Designing a minibinder against a coiled coil domain-containing protein

The target is a coiled coil domain-containing protein from Betaproteobacteria.

Target sequence, possibly a single domain: MSKKDEYFATMESQIKKWDTEVDKLRAKSEQAGAEARAKFDEQLKAMRASRDAANKKLQEMRAASESAWQHMQAGMDSAWTSMKNALDKASSQFKK

Starting binder: SLEELEEDLEEAEEALEEAKERLRRAPPSREGRADNEYLAAKFVYYIYKYLYEMEKEEEERRQ

Folding the sequences together gives this model.
């Protein structure tokens, strides 16, 4: 398996995990009542828009040449680390 | 705690503003990286905004 193939498998798995965590956040906000839910809808939409943008960038990397995708990988790794840290905090917030 | 989430939210807001500025000033060789960083900063900001507001709602219920 090439490094590109390994990277894609990992990122696709993590994006699916990302979808799961955002769904948990949505479910939590729905339990907070209708008025509170409206406040959280903006945040949830923005999270999904970022997820959609990340998935689009992943598909662009899949189509890219070997040298181009490696350059894109460095920027994506940085972005991914930040997003993962935020999701980890969200998960820890709800484990209690 | 609400205080920790408030600090995290403030840091995320600052990082978002910095990422916007870096993207605006980015030369062509760095536009891809700057765009990815802006995307991530937005996601992080909205996650912490959600967490802060949710914790604040929960604290109000306990009062």
């Amino acid at each position: 398996m090439s490094k590109k193939d390994e990277y894609f498998a990992t990122m696709e798995s993590q994006i699916k995990k990302w979808d799961t965590e955002v769904d948990k956040l949505r479910a939590k906000s729905e339990q907070a009542g209708a008025e509170a839910r409206a406040k959280f809808d903006e945040q949830l939409k923005a999270m999904r828009a970022s997820r959609d943008a990340a998935n689009k960038k992943l598909q662009e990397m899949r189509a890219a040449s070997e040298s181009a995708w490696q350059h894109m990988q460095a920027g994506m790794d940085s972005a991914w680390t930040s997003m993962k840290n935020a999701l980890d905090k969200a998960s820890s917030q709800f484990k209690k | 705690s609400l205080e920790e989430l408030e600090e995290d939210l403030e840091e995320a807001e600052e990082a978002l503003e910095e990422a916007k500025e870096r993207l605006r000033r980015a030369p062509p060789s760095r536009e891809g990286r700057a765009d990815n960083e802006y995307l991530a900063a937005k996601f992080v900001y909205y996650i912490y905004k959600y967490l802060y507001e949710m914790e604040k709602e929960e604290e109000e219920r306990r009062q």

All structures and outcomes here are computed predictions, untested in the laboratory.

1. What does F43L/I47V/Y50D/M54R do to the starting binder? Result: Predicted affinity is far lower, so the start remains the working design. The variant cannot be placed reliably. All four original side chains touch nonpolar target residues, with binder Tyr50 lying against the target's Leu25, Phe40, Leu44 and Met47. Charges probably suit that surface poorly, though no mutation is isolated.

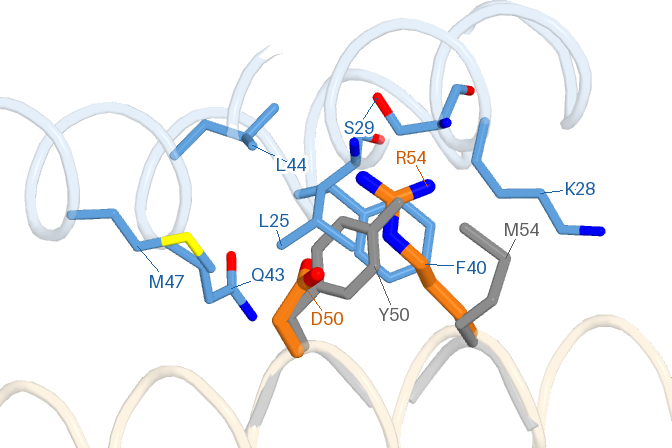
Y50D/M54R laid onto the earlier pose, with old side chains gray, new ones orange, and target residues, including Leu25 and Phe40, blue. Here and below, any dashes link polar atoms that lie close in one sampled model; a bond that most other predictions lack is treated as absent in the text.

2. How does I47V fare alone? Result: Predicted affinity increases, and the mutation is kept. Valine, one carbon smaller, touches target Met47 and Ala86 just as isoleucine does, while binder Leu39 gains contact with target Met83. The smaller side chain may let the binder's second helix settle more comfortably.

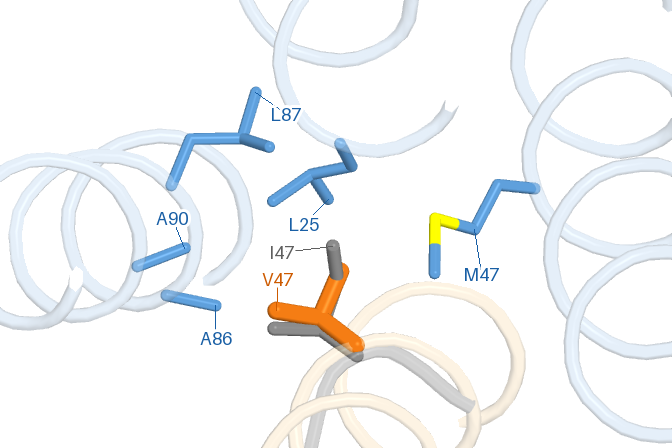
I47V near target Met47 and Ala86.

3. What happens with N36D? Result: The prediction is about the same, and the working design keeps Asn36. A hydrogen bond to target Lys57 becomes a salt bridge, a hydrogen bond to the target backbone shifts from Ala74 to Met76, and binder Arg33 leaves target Ala74. Gains and losses may cancel.

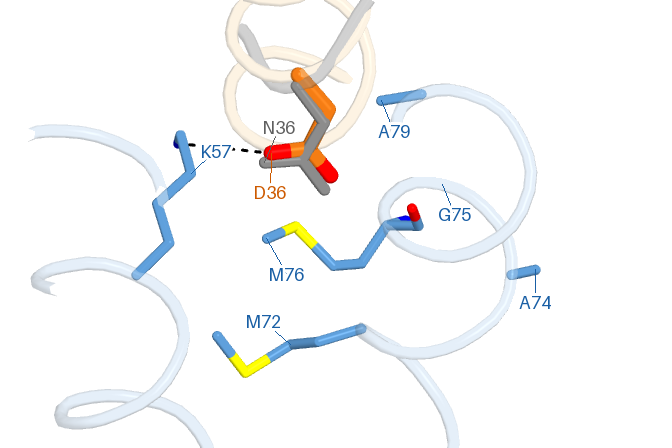
N36D with target Lys57, Ala74 and Met76.

4. Where does L39T/A40V/K49Q/Y50W lead? Result: The variant comes out far behind in the prediction and is dropped. No dependable bound structure emerges. In the working design, binder Ala40 rests against target Ala79 and Met83, and binder Tyr50 is well surrounded, so larger replacements might crowd both sites. Threonine also offers less nonpolar surface than binder Leu39.

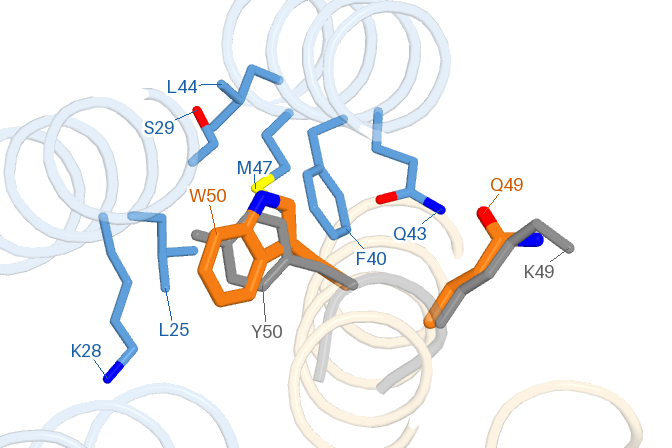
K49Q/Y50W beside target Leu25, Phe40 and Gln43.

5. What is the effect of F43L/E57K? Result: The design is predicted to bind far worse and is set aside. Its placement is uncertain. Beforehand, binder Phe43 nestles among target Met47, Ser50, Met83 and Leu87, whereas binder Glu57 only grazes target Ala36. Losing the ring seems the likelier cause, although the charge reversal may contribute.

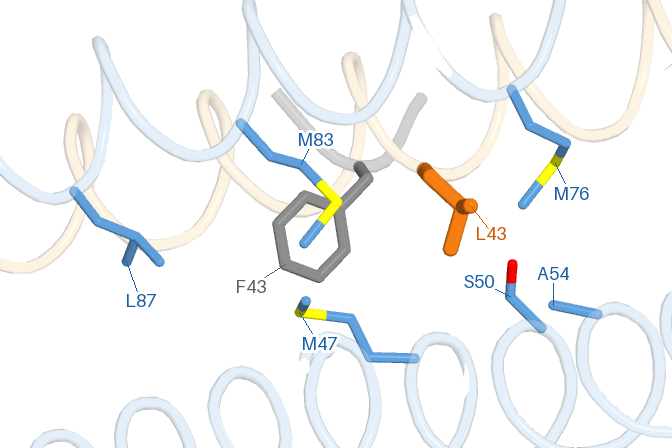
F43L among target Met47, Met83 and Leu87.

6. How does L39I/Y50L compare? Result: Predicted affinity decreases, and the working design stands. Binder Ile39 lacks leucine's contact with target Met83. Binder Leu50 retains part of tyrosine's packing but has no hydroxyl for the hydrogen bonds to the target backbone at Leu25 and Ser29. Polar links from binder Asn36 to target Lys57 and binder Glu58 to target Lys28 also disappear, so the cost may lie partly beyond the mutated sites.

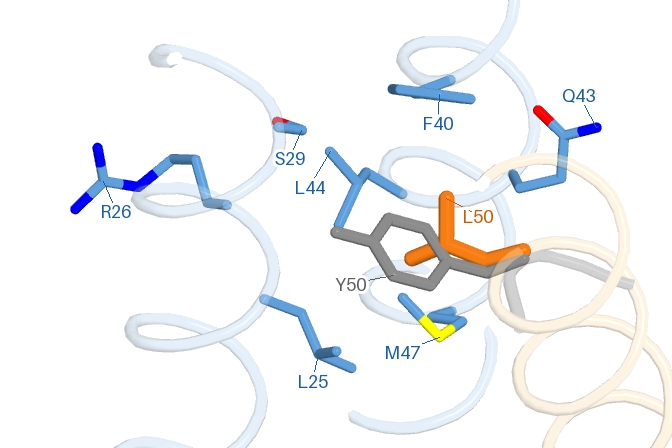
Y50L with target Leu25, Ser29 and Phe40.

7. What about A12T/Y46H? Result: The modelled interface improves, and both mutations carry forward. Binder Tyr46 simply leans on target Gln43 and Ala46; histidine keeps the alanine contact and hydrogen-bonds to the glutamine. That bond plausibly helps, since binder position 12, on the first helix, has no lasting target contact, but the mutations are not separated. The gain comes despite losing binder Asp8's salt bridge to target Lys89 and binder Tyr50's hydrogen bond to target Ser29.

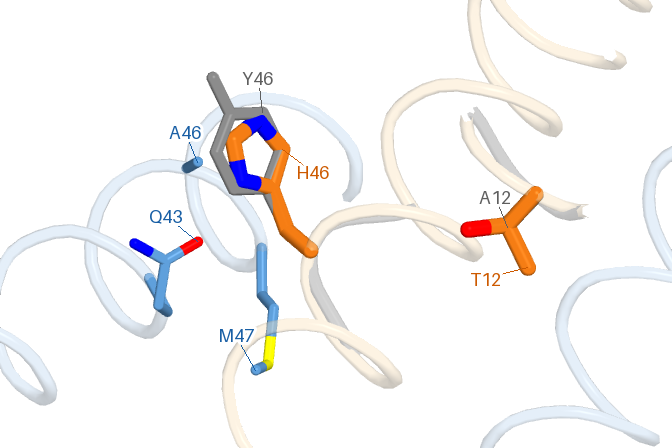
A12T/Y46H, with target Gln43, Ala46 and Met47.

8. What does F43I change? Result: Predicted affinity is lower, so binder Phe43 stays. Isoleucine touches target Trp18, Ser50 and Met83 but loses Met47 and Leu87, and binder Leu39 parts from target Met83. Being hydrophobic is apparently insufficient here: the broad ring seems to span this patch better than a branched chain.

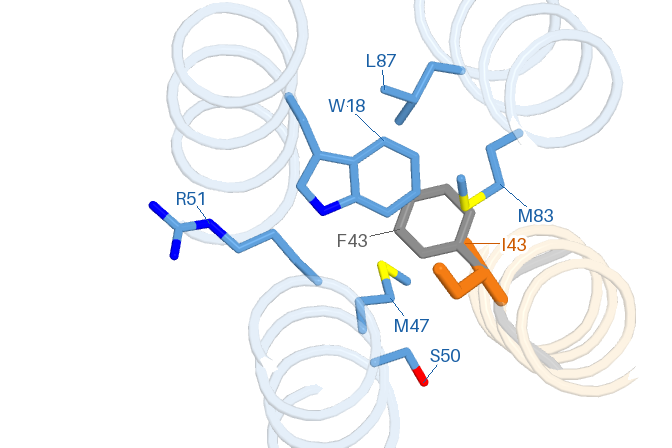
F43I amid target Trp18, Met47, Met83 and Leu87.

9. How does the design respond to E53L? Result: It is predicted to bind better and becomes the working design. Binder Glu53 touches target Phe40; leucine keeps that contact and adds target Lys39. A nonpolar side chain probably makes a better neighbor for the ring and for lysine's hydrocarbon stem.

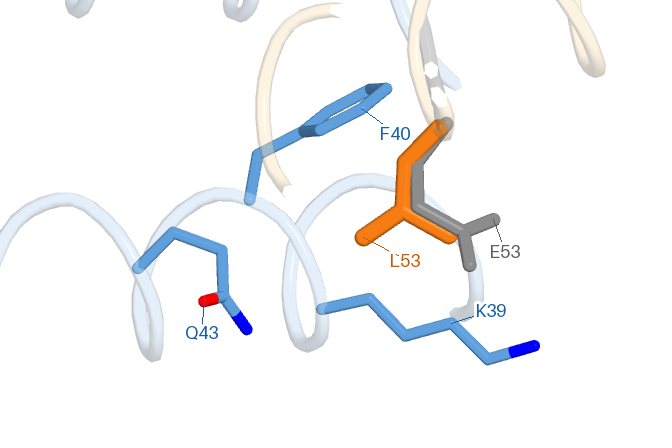
E53L next to target Lys39 and Phe40.

10. What follows from N36E/L39Y? Result: The modelled interface deteriorates, and neither mutation is kept. Binder Glu36 loses asparagine's hydrogen bonds to target Lys57 and the Met72 backbone without forming a salt bridge. Binder Tyr39 retains target Ala53 and Ala54 but loses Ser50, Lys57 and Met83. Either replacement may be too long for its site.

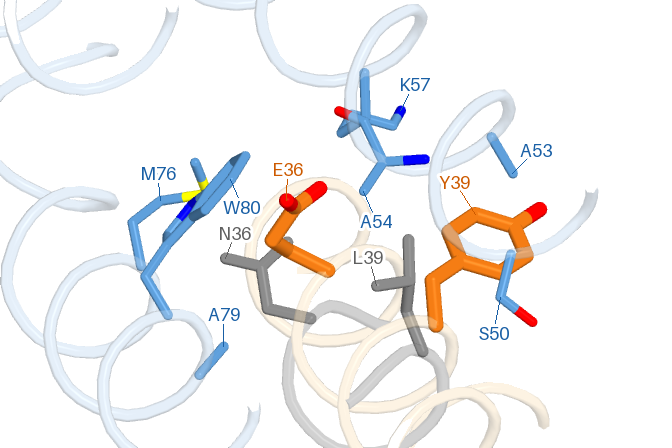
N36E/L39Y near target Ala53, Ala54, Lys57 and Met76.

11. How does E13K/N36D/L39I/Y50L fare? Result: It comes out ahead in the prediction, and all four mutations are adopted. Binder Asp36 replaces the hydrogen bond to target Lys57 with a salt bridge and bonds to the target backbone at Met76 instead of Met72. Binder Ile39 and Leu50 again shed contacts, while binder position 13 stays clear of the target. N36D is neutral in trial 3 and L39I/Y50L unfavorable in trial 6, so the surrounding sequence appears to matter, though the contacts do not explain the reversal.

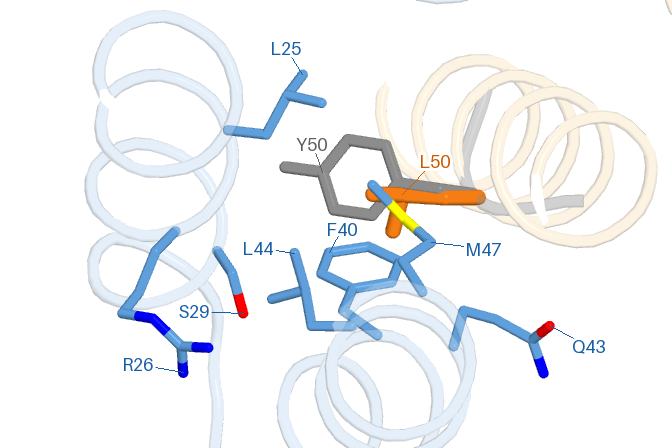
Y50L against target Leu25, Phe40, Gln43 and Leu44.

12. What comes of E57D? Result: Predicted affinity is essentially unchanged, and binder Glu57 remains. The shorter aspartate keeps the charge and the contact with target Phe40 but no longer reaches target Ala36, which suggests that this last contact matters little.

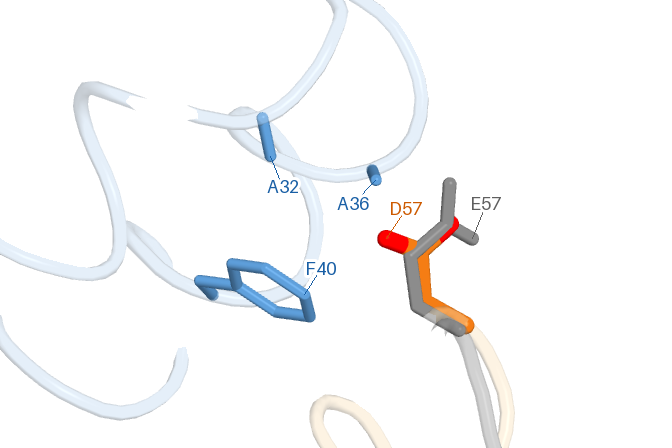
E57D beside target Ala36 and Phe40.

13. Where does D36S/Y48P/K49L/L50V leave the design? Result: Predicted affinity decreases sharply, and the variant is discarded. There is no trustworthy structure to inspect. Proline may disrupt the helix where binder Tyr48 meets target Ala86 and Lys89. Serine also cannot reproduce the salt bridge to target Lys57, and valine has less reach than binder Leu50.

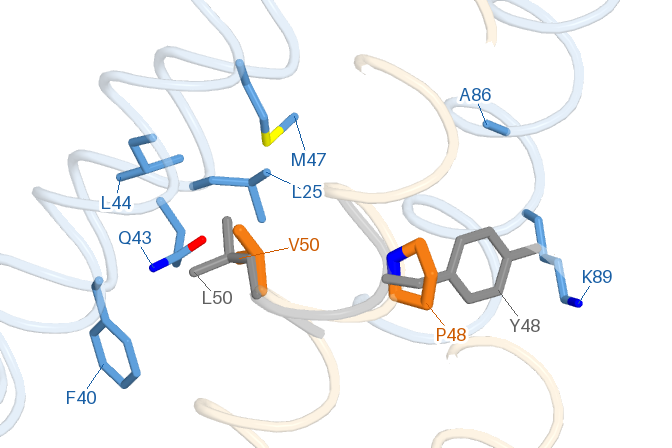
Y48P/L50V with target Leu25, Phe40, Ala86 and Lys89.

14. And R33Q/D36S/Y48Q/L50Q? Result: This variant is predicted to bind far worse, leaving the working design unchanged. Binder Ser36 gives up the salt bridge to target Lys57 and the hydrogen bond to the Met76 backbone. Binder Gln50 gains target Met47 but loses Leu25 and Leu44, bringing a polar amide to a largely oily patch. These changes probably outweigh binder Gln48's new hydrogen bond to target Lys89 and binder Gln33's firmer contact with target Gly75.

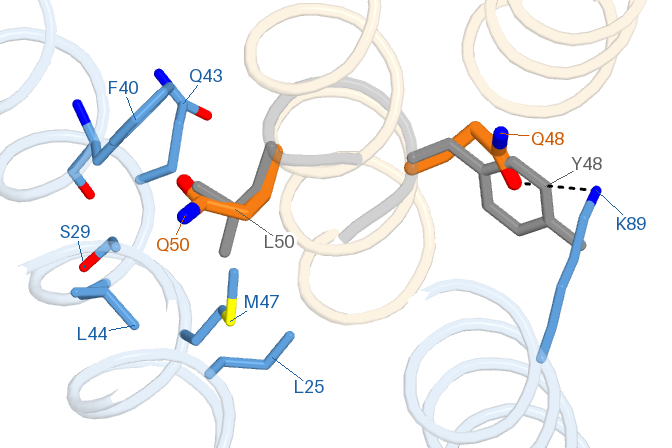
Y48Q/L50Q near target Phe40, Met47 and Lys89.

15. What does G32S/E37A do? Result: The prediction stays about level, and neither mutation is carried forward. Where binder Gly32 only brushes target Lys57, serine hydrogen-bonds to it; binder position 37 has no steady contact either way. With binder Asp35 and Asp36 already engaging that lysine, another partner may add little.

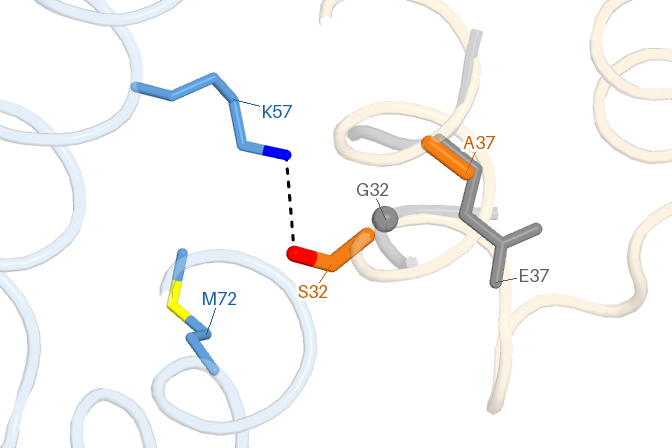
G32S/E37A, with target Lys57 and Met72.

16. How does L5D/M54L turn out? Result: It comes out behind in the prediction and is not kept. Binder Leu54 holds methionine's contacts with target Ser29, Phe40 and Phe94 but loses Lys28. Binder position 5 remains marginal to the interface, and binder Asp8 regains its salt bridge to target Lys89. Methionine's flexible reach may matter, but the added charge could also be responsible.

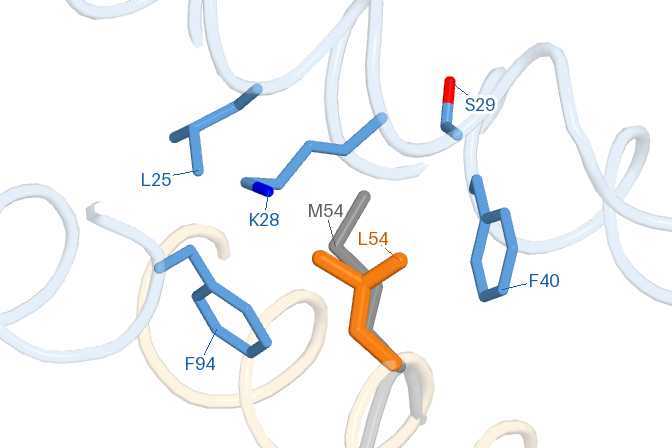
M54L among target Lys28, Ser29, Phe40 and Phe94.

17. What happens with F43L/H46F/L51N/R62E? Result: Predicted affinity is much lower, and the working design holds. The variant has no reliable bound arrangement. It removes the ring of binder Phe43 and the group with which binder His46 bonds to target Gln43. It also puts a polar residue where binder Leu51 meets target Lys89, Ala90 and Phe94. Any of these could hurt, whereas binder Arg62 has no regular contact to lose.

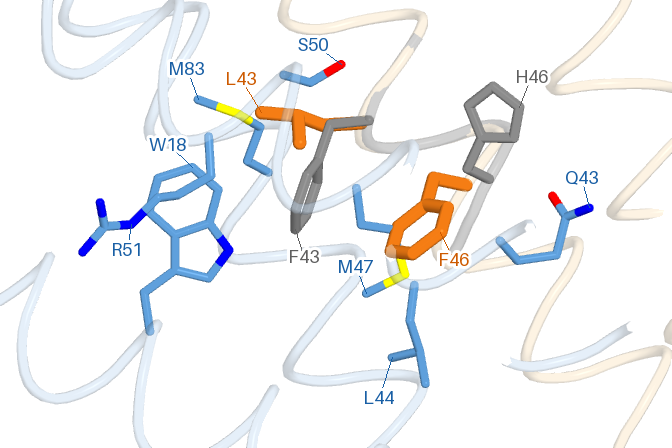
F43L/H46F laid onto the earlier pose, near target Trp18, Gln43, Met47 and Met83.

The best design is the one from trial 11. It carries A12T/E13K/N36D/L39I/Y46H/I47V/Y50L/E53L and is predicted to bind far better than the start, with a confidently modelled interface.

Final binder: SLEELEEDLEETKEALEEAKERLRRAPPSREGRADDEYIAAKFVYHVYKLLYLMEKEEEERRQ

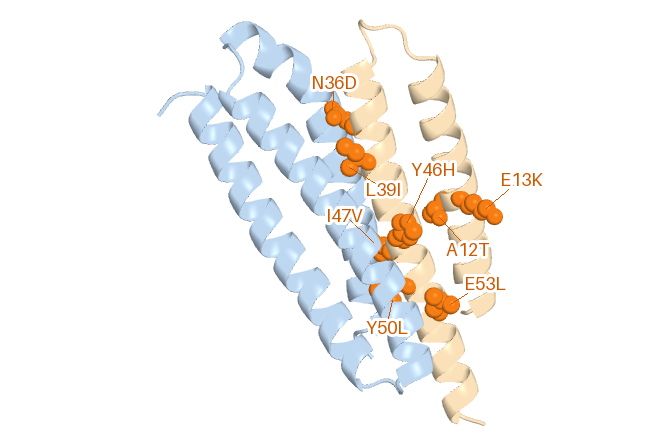
The final complex, with the target pale blue, the binder pale orange, and side chains that differ from the start as orange spheres.

The predictions favor a binder whose second helix presents a long hydrophobic face. On the binder, they favor phenylalanine at 43, valine over isoleucine at 47, and leucine over glutamate at 53, each supported by a single mutation. Leucine or isoleucine at 39, alanine at 40, tyrosine or leucine at 50, leucine at 51 and methionine at 54 extend that face, although this evidence comes from combinations, and the choice at 39 and 50 appears to depend on context.

Around that face, the favored design pairs binder Asp35 and Asp36 with target Lys57, and binder His46 with target Gln43; extra polar bonds do not automatically help. The predictions argue against trading the ring at binder position 43 for a branched chain. More tentatively, they disfavor proline within the contact helix, longer residues at 36 and 39, tryptophan or valine at 50, and charged or amide side chains at 50, 51 and 54.